Researcher: Let's start with the surface the binder covers. The target is an AsnC-family transcriptional regulator from Staphylothermus, and the site is a largely greasy patch built from helices, strands and loops, with charged residues around its rim. The binder is a 70-residue minibinder that lays two helices across it.
Target sequence: MKEIIAFLRVEAGKENEILEKLSSLNEVKEACIVFGEYDIIAHFKIDIEEDLLPQATIIKAHRIISEKLHGIEGITDIVFLPVGESFIKRRGPVQVEIPVPINNPTD
Starting binder: MTLRERFQRQLAEQAQRFRELVRDFEEFERTPPEDKEAMEERLERQEEAMILRAENILELWRAIREEERA

Predicted complex (target, then binder):
């Protein structure tokens, strides 16, 4: 089982639609709309077989995720963050929560 | 440099390193088995570096979230 965090950019106005589609995937443990340069953060758990090329684990995970996302229209960019198991276990899941709007410009 | 600027630069670097990994893996797939050993070592180092960078990116993201919640 491999864990991947992904940051996605999506077409404006499709954030909730794409979030719903992502959340319906068995491989997606969590997903959340965020504000900033990216629109959605998603936490994937992928079952990876090590029978052929263990040194290509990131590529295998990417191929699986890309296939699952292929039917979701409006994703314009994805950055994959493969994480080690000890990092996830020590820190728990990525904090995925509905963002509070960015406050006033006094900062 | 702000936390957001560091985060953006690290994400851009991650995306670039991933494109290189895909390219190098495609070359690896086309290489005869007897010539693959050194390529395996390079691919392994590339993957390790991407994992370390990913962990740093997530730490930056958490720090940005905490700063903006304050």
């Amino acid at each position: 089982m491999k864990e991947i965090i992904a940051f996605l950019r999506v077409e404006a106005g499709k954030e909730n639609e794409i979030l719903e589609k992502l959340s319906s995937l068995n491989e997606v443990k969590e997903a959340c709309i965020v504000f900033g340069e990216y629109d959605i953060i998603a936490h994937f758990k992928i079952d990876i077989e090590e029978d052929l090329l263990p040194q290509a684990t990131i590529i295998k995970a990417h191929r699986i995720i890309s296939e699952k996302l292929h039917g979701i229209e409006g994703i314009t960019d994805i950055v994959f963050l493969p994480v080690g198991e000890s990092f996830i276990k020590r820190r728990g899941p990525v904090q995925v929560e509905i963002p509070v709007p960015i406050n006033n410009p006094t900062d | 440099m702000t936390l957001r600027e560091r985060f953006q630069r690290q994400l851009a670097e991650q995306a670039q390193r991933f494109r290189e990994l895909v390219r190098d893996f495609e070359e690896f797939e086309r290489t005869p088995p007897e010539d693959k050993e050194a390529m395996e070592e390079r691919l392994e180092r590339q993957e390790e570096a991407m994992i370390l960078r990913a962990e740093n990116i997530l730490e930056l993201w958490r720090a940005i979230r905490e700063e903006e919640r304050a």

Modeller: The greasy part of the target includes Ile58 and Ile59 on a helix and Phe7, Ile41, Val79 and Leu81 on strands. Glu37, Arg63, Arg90 and Arg91 supply charge. Everything here, structures and binding effects alike, is computed; none of it has been measured. The starting design is the first baseline, and each mutant is compared with the baseline of the moment.

Researcher: The first mutant is L11M. Leu11 sits on the binder's helix 1 and touches the target's Tyr38 and Val79. Does this mutation tend to improve or spoil predicted binding?

Modeller: It tends to improve it, and by a large margin in the predictions, so L11M joins the baseline. Met11 keeps Tyr38 and Val79 and adds the target's Phe7 and Leu81. The likely reason is that a long, flexible, greasy side chain can meet more of this greasy patch.

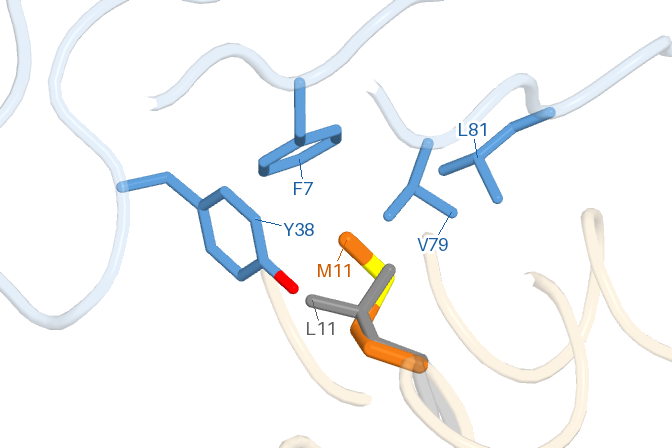
L11M, with the old side chain in gray, the new one in orange and the target's Phe7, Tyr38, Val79 and Leu81 in blue. In every panel, a dashed line is a polar contact in that particular model; the text goes by what most predictions agree on, which may be fewer bonds.

Researcher: Next is L21F, further along helix 1. Leu21 rests on the target's Ile58 and Ile59. Does predicted binding survive L21F intact?

Modeller: Yes, and it improves in the model, so L21F is carried forward too. Phe21 holds both isoleucines and reaches Gln55 as well. Its larger aromatic face probably covers more of the target's helix. That seems to outweigh a cost elsewhere, as the binder's Ile51 loses Pro82 and Val83.

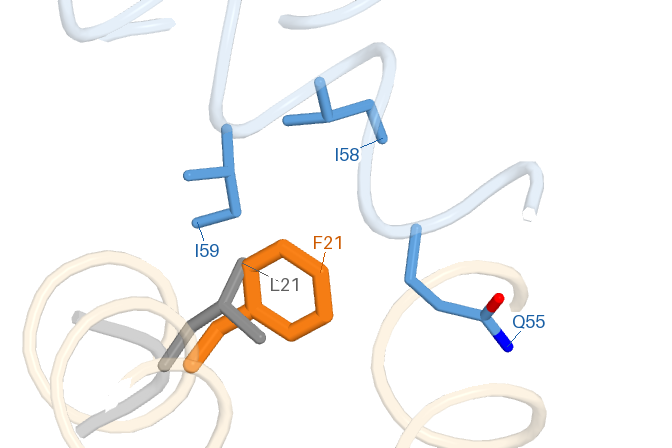
L21F beside the target's Gln55, Ile58 and Ile59.

Researcher: Now R65E, near the end of helix 2. In the baseline, Arg65 has no steady contact with the target. What's the verdict?

Modeller: Neutral: predicted binding is unchanged, and the baseline stays as it is. Glu65 only grazes the target's Val96 and Glu97. Two like charges near each other would normally be unwelcome, but the contact is probably too slight to matter.

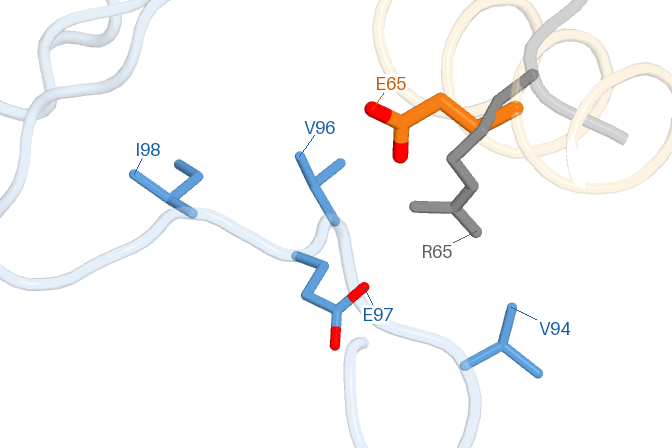
R65E near the target's Val94, Val96, Glu97 and Ile98.

Researcher: The next mutant carries two mutations on helix 1, Q8R and Q16R. Gln8 hydrogen-bonds to the target's Glu37 and lies against it, while Gln16 touches nothing steadily. If these were the only differences from the baseline, would predicted binding remain the same?

Modeller: Yes, it would remain about the same by prediction, so neither is kept. Arg8 forms a salt bridge with Glu37, and Arg16 still has no steady contact. One polar link to Glu37 has simply replaced another, which may be why nothing shifts.

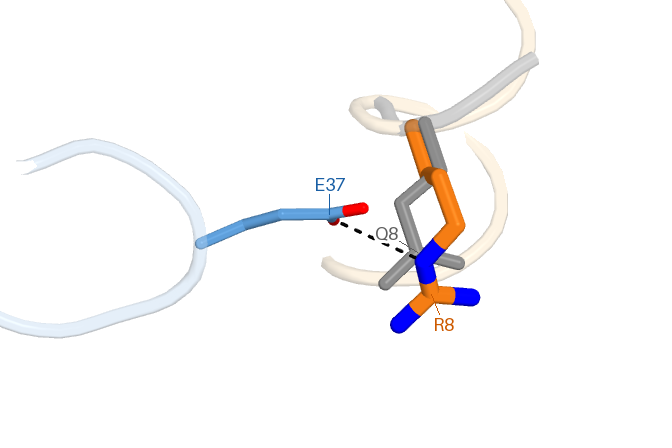
Q8R, from the double mutant, facing the target's Glu37.

Researcher: What about Q8R without its partner? The starting point is the same, with Gln8 bonded to Glu37. I'd like to know whether this mutation alone tends to improve or spoil predicted binding.

Modeller: It seems to do neither, and the baseline keeps Gln8. The salt bridge between Arg8 and the target's Glu37 forms again. As the prediction is flat with or without Q16R, there is no sign that one mutation was masking the other.

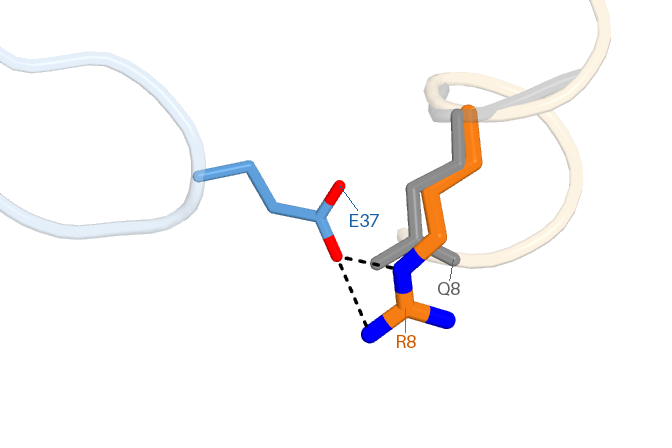
Q8R as a single mutation, facing the target's Glu37.

Researcher: Then V22F and E29D together, both on helix 1. Val22 lies against the target's Ile59, and Glu29 makes a salt bridge with Arg63. Does predicted binding survive the pair intact?

Modeller: No, it weakens greatly in the predictions, and the baseline stands. Phe22 still meets Ile59, but Asp29 has no steady contact, so the bridge to Arg63 is gone. Aspartate is shorter than glutamate, which may explain that loss. The binder's Phe18 also lets go of Ile58 and Pro82. The two mutations came together, so the blame can't be divided.

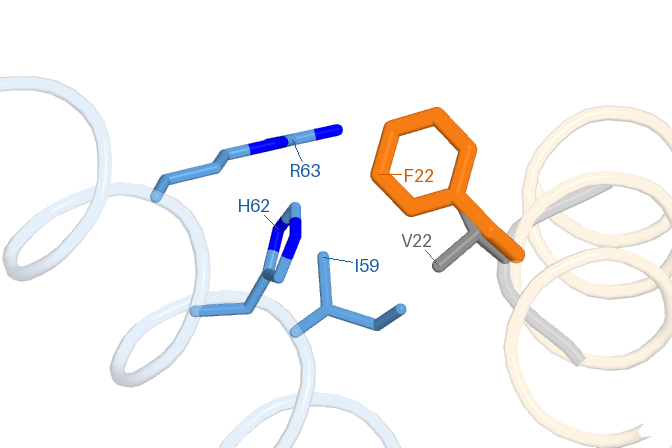
V22F, with the old binder laid onto the new pose, near the target's Ile59, His62 and Arg63.

Researcher: Another pair: E47S with R65E, both on helix 2. Glu47 touches the target's Pro54, Gln55 and Ile58, and Arg65 again touches nothing steadily. What's the verdict?

Modeller: Favourable: predicted binding improves, and both mutations enter the baseline. Ser47 keeps Pro54 and Gln55 but leaves Ile58, while Glu65 has no steady contact. The binder's Ile51 now meets Ile58, Pro82 and Val83. R65E was neutral alone in the earlier baseline, which points towards E47S, perhaps because it removes a charge from beside greasy Ile58. E47S isn't tested alone, though, so that remains an inference.

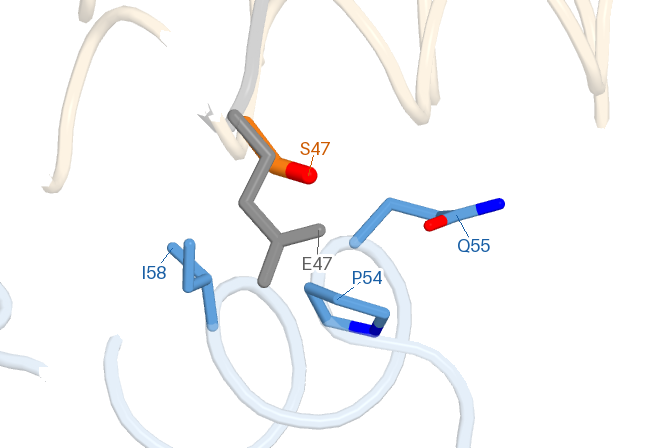
E47S beside the target's Pro54, Gln55 and Ile58.

Researcher: Back to position 22 on helix 1, with V22I. Val22 now only brushes the target's Ile59 and His62. If V22I were the only difference from the baseline, would predicted binding remain the same?

Modeller: Yes, about the same in the model, so valine stays. Ile22 settles against His62, while the binder's Ala15 loses its contact with Val79. The change in size is small and the side chain stays greasy, so a flat result is unsurprising.

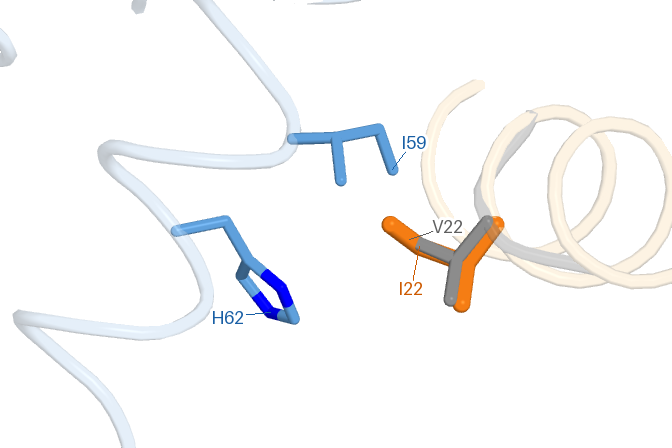
V22I near the target's Ile59 and His62.

Researcher: E44L is on helix 2, where Glu44 just grazes the target's Leu53 and Gln55. Does this mutation tend to improve or spoil predicted binding?

Modeller: Neither, as far as the predictions show, and Glu44 remains in the baseline. Leu44 makes firmer contact with Pro54 and Gln55. Extra greasy contact at this spot seems to add little, and the contacts don't say why.

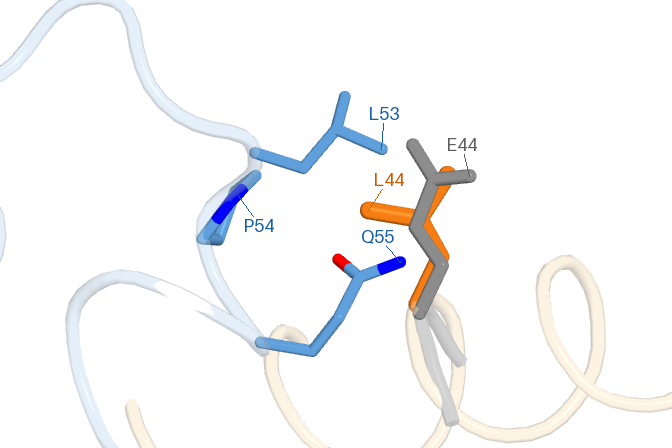
E44L near the target's Leu53, Pro54 and Gln55.

Researcher: E40D is also on helix 2. Glu40 lies against the target's Leu53. Does predicted binding survive it intact?

Modeller: Yes, intact but no better by prediction, so the baseline keeps Glu40. Asp40 gives up Leu53 and hydrogen-bonds to Gln55 through both its backbone and its side chain. The new polar contacts may roughly balance the lost greasy one.

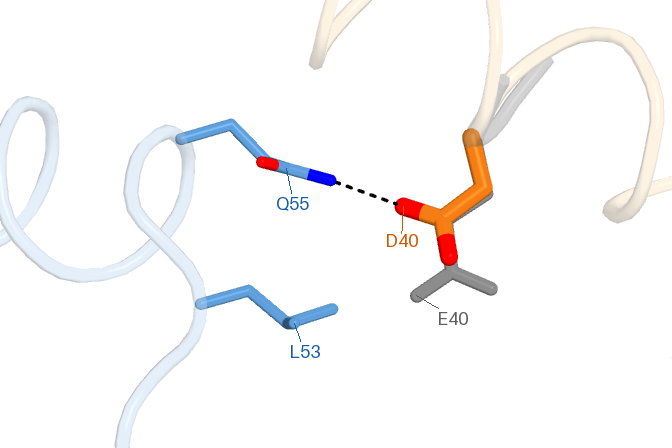
E40D near the target's Leu53 and Gln55.

Researcher: On to F25V on helix 1. Phe25 covers the target's Gln55, Ala56 and Ile59. What's the verdict on swapping that ring for a smaller side chain?

Modeller: Neutral. Predicted binding is about unchanged, and Phe25 stays. Val25 keeps only Ile59 of the three, but the binder's Val22 now touches Ile59 and its Glu44 touches Pro54. Those gains may make up for the smaller side chain.

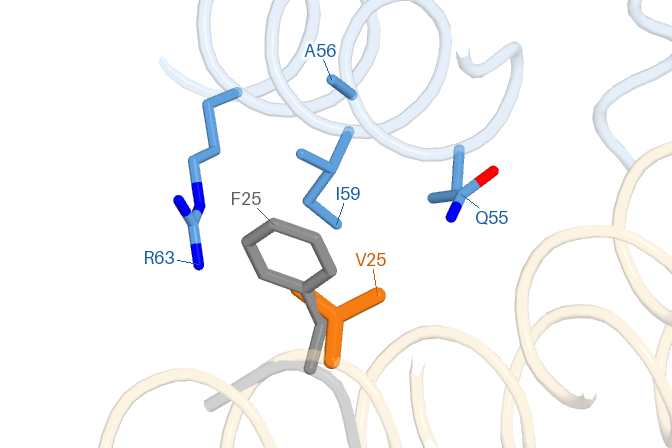
F25V near the target's Gln55, Ala56, Ile59 and Arg63.

Researcher: Next, E29W on helix 1 and W61M on helix 2, together. Glu29 holds its salt bridge with the target's Arg63, and Trp61 sits among Phe7, Val34 and Ile41. If these were the only differences from the baseline, would predicted binding remain the same?

Modeller: No, it would decrease according to the model, so neither is adopted. Trp29 finds no steady contact, and the bridge to Arg63 disappears. Met61 keeps the target's Phe7 and Ile41 but loses Val34. A lost charge pair and a lost aromatic ring are both plausible causes, and this mutant can't separate them.

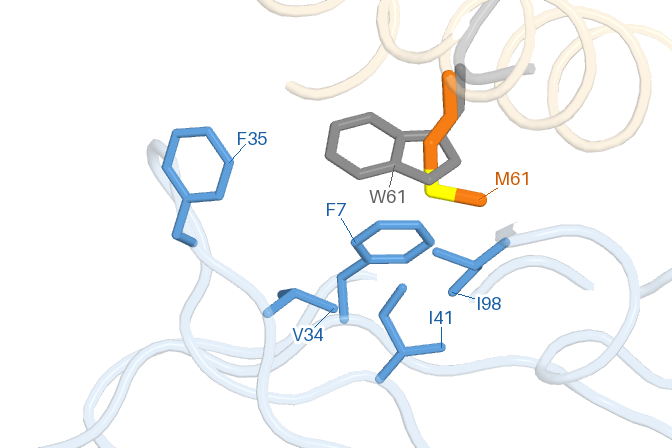
W61M, from the double mutant, near the target's Phe7, Val34, Phe35, Ile41 and Ile98.

Researcher: F21V returns to position 21 on helix 1, where Phe21 covers the target's Gln55, Ile58 and Ile59. Does the mutation tend to improve or spoil predicted binding?

Modeller: It tends to spoil it in the predictions, and the baseline keeps Phe21. Val21 only skims Gln55 and Ile59 and loses Ile58 altogether. Valine is probably too small to cover this stretch of the target's helix.

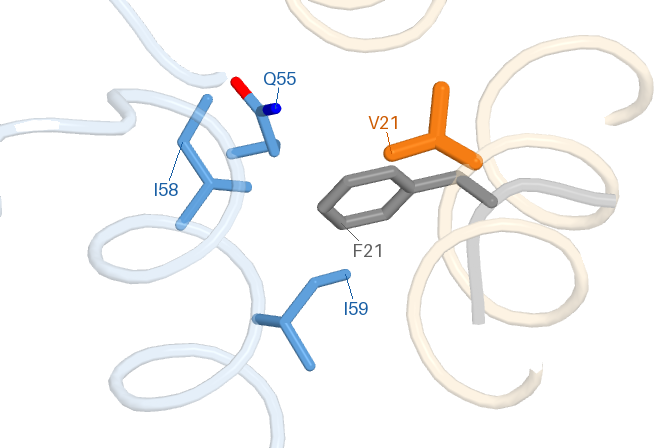
F21V beside the target's Gln55, Ile58 and Ile59.

Researcher: R62S is on helix 2. Arg62 has only faint contact with the target's Phe87, Arg91 and Gln95. Does predicted binding survive its removal intact?

Modeller: Yes, intact: the prediction is about level, and the baseline is unchanged. Ser62 has no steady contact. Arg62 had little to lose, and it carries the same charge as nearby Arg91, so a flat result makes sense.

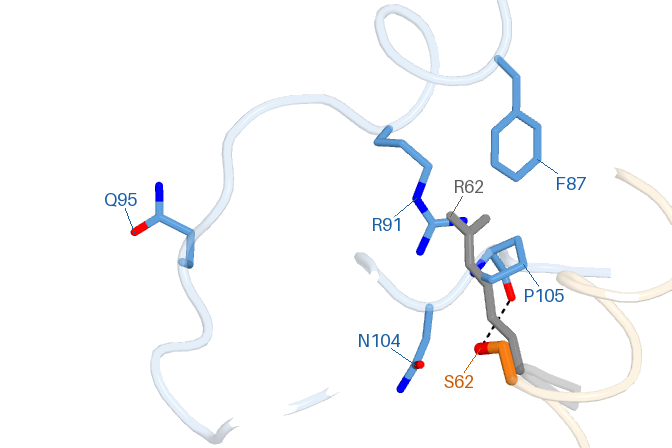
R62S near the target's Phe87, Arg91, Gln95, Asn104 and Pro105.

Researcher: E59M is close by on helix 2. Glu59 makes a salt bridge with the target's Arg90. What's the verdict on giving up that charge?

Modeller: Neutral, with predicted binding about unchanged, so Glu59 stays. Met59 lies against Phe87 instead. Greasy contact may stand in for the charge pair here, since the target offers both kinds of partner.

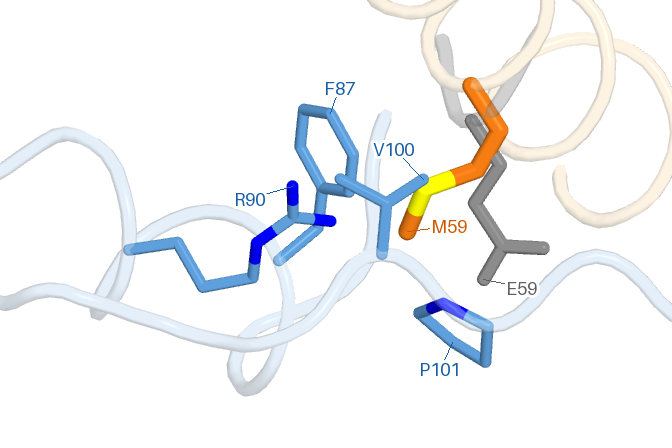
E59M near the target's Phe87, Arg90, Val100 and Pro101.

Researcher: F25Y revisits position 25 on helix 1, where Phe25 touches the target's Gln55, Ala56 and Ile59. If this were the only difference from the baseline, would predicted binding remain the same?

Modeller: Yes, it would remain about the same by prediction, and the baseline keeps phenylalanine. Tyr25 touches the same three residues. The ring is preserved, and the added hydroxyl gains no new contact.

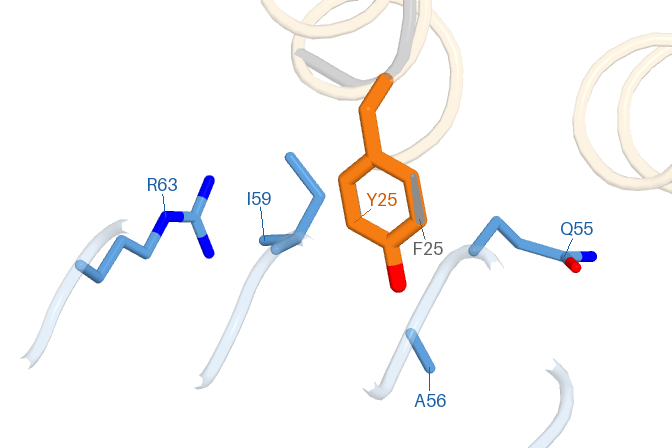
F25Y near the target's Gln55, Ala56, Ile59 and Arg63.

Researcher: Now I51F and A54F together on helix 2. Ile51 meets the target's Ile58, Pro82 and Val83, and Ala54 meets Leu81 and Pro82. Does the pair tend to improve or spoil predicted binding?

Modeller: It tends to spoil it, by a large margin in the model, and the baseline stands. Neither new phenylalanine can be placed reliably, so there are no contacts to interpret. Two bulky rings may crowd a place that suits smaller side chains, but the mutant can't show whether one or both do the harm.

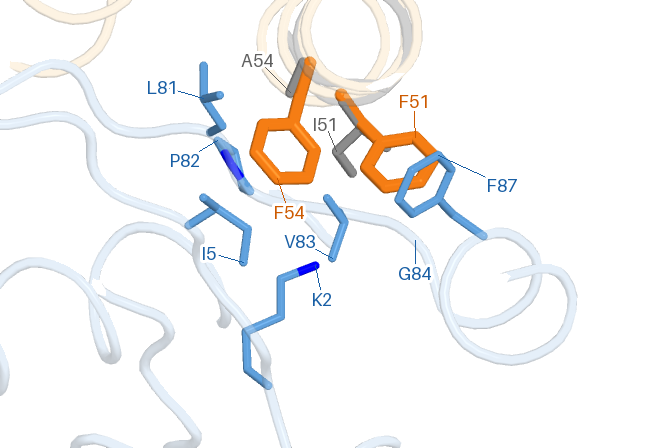
I51F and A54F, with the variant laid onto the earlier design's pose, near the target's Lys2, Ile5, Leu81, Pro82, Val83, Gly84 and Phe87.

Researcher: F18W is on helix 1. Phe18 touches the target's Ile58, His62 and Phe80. Does predicted binding survive this larger aromatic intact?

Modeller: No, it weakens in the predictions, so Phe18 stays. Trp18 keeps all three contacts and even adds Pro82. Elsewhere, the binder's Ala15 loses Val79, and Ser47 loses Pro54 and Gln55. The bulkier ring may disturb its surroundings, but its own contacts don't explain the drop.

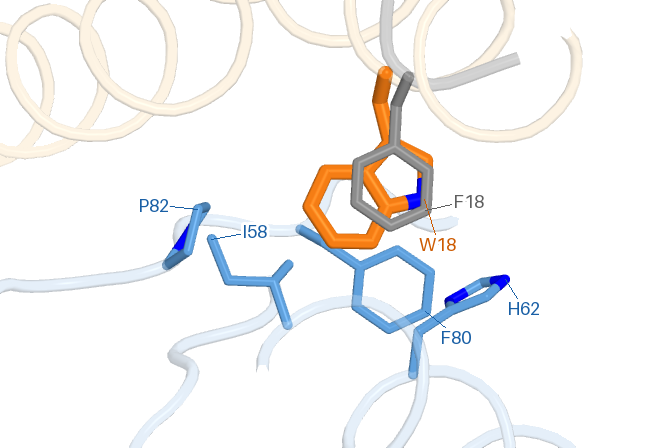
F18W near the target's Ile58, His62, Phe80 and Pro82.

Researcher: F21M puts a long, flexible side chain at position 21. Phe21 still covers the target's Gln55, Ile58 and Ile59. What's the verdict?

Modeller: Unfavourable, with much weaker predicted binding, and the baseline keeps Phe21. Met21 holds only Ile59, losing Gln55 and Ile58. Methionine has no aromatic face, which probably matters at this spot.

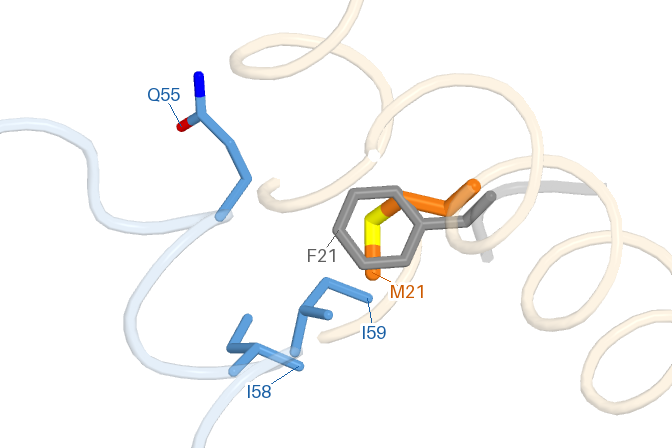
F21M beside the target's Gln55, Ile58 and Ile59.

Researcher: So which design comes out best overall, and what sets it apart from the start?

Modeller: The best is the mutant that brought in E47S and R65E on top of L11M and L21F. Those four mutations are its only differences from the start, and its predicted binding is far better.
Final binder: MTLRERFQRQMAEQAQRFREFVRDFEEFERTPPEDKEAMEERLERQSEAMILRAENILELWRAIEEEERA

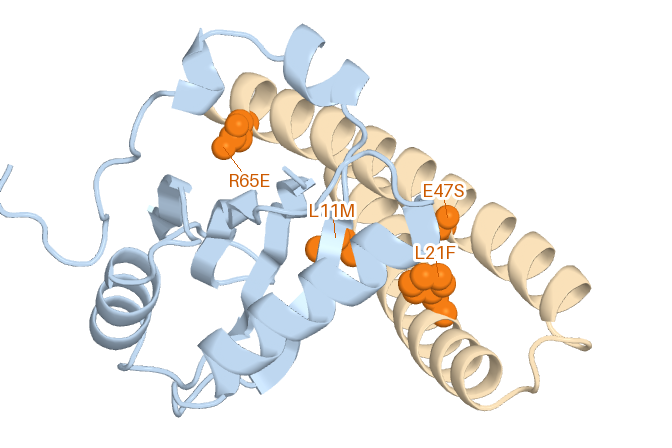
The whole final complex, with the target in pale blue, the binder in pale orange and the side chains that differ from the start as orange spheres.

Researcher: What does this target want from a binder, then?

Modeller: The predictions favor a greasy helix 1 with a specific shape at each position. Position 11 does better with methionine than leucine, among the target's Phe7, Tyr38 and Val79. Position 21 wants phenylalanine over Gln55, Ile58 and Ile59, since it beats leucine and both valine and methionine cost binding. Position 18 also favors phenylalanine over tryptophan. Position 25 is more forgiving: phenylalanine, tyrosine and valine come out about level.

On helix 2, the predictions favor keeping Ile51 and Ala54 against the Pro82 region and avoiding phenylalanine at both together. Serine looks good at position 47, though it arrived with R65E. Keeping Trp61 near Phe7 and Ile41, and Glu29 paired with Arg63, is the cautious choice, because every mutant that changed them changed something else too.

Researcher: And the rim?

Modeller: It matters less in the model. Positions 8, 40, 44, 59 and 62 each accept the one replacement tried, even where a salt bridge is gained or lost. Gln14, Glu55 and Leu58 also touch the target, but they are never mutated, so their importance stays open. Overall, the predictions favor fitting the greasy center first, and avoiding side chains there that are too small to cover it or too bulky for their neighbors.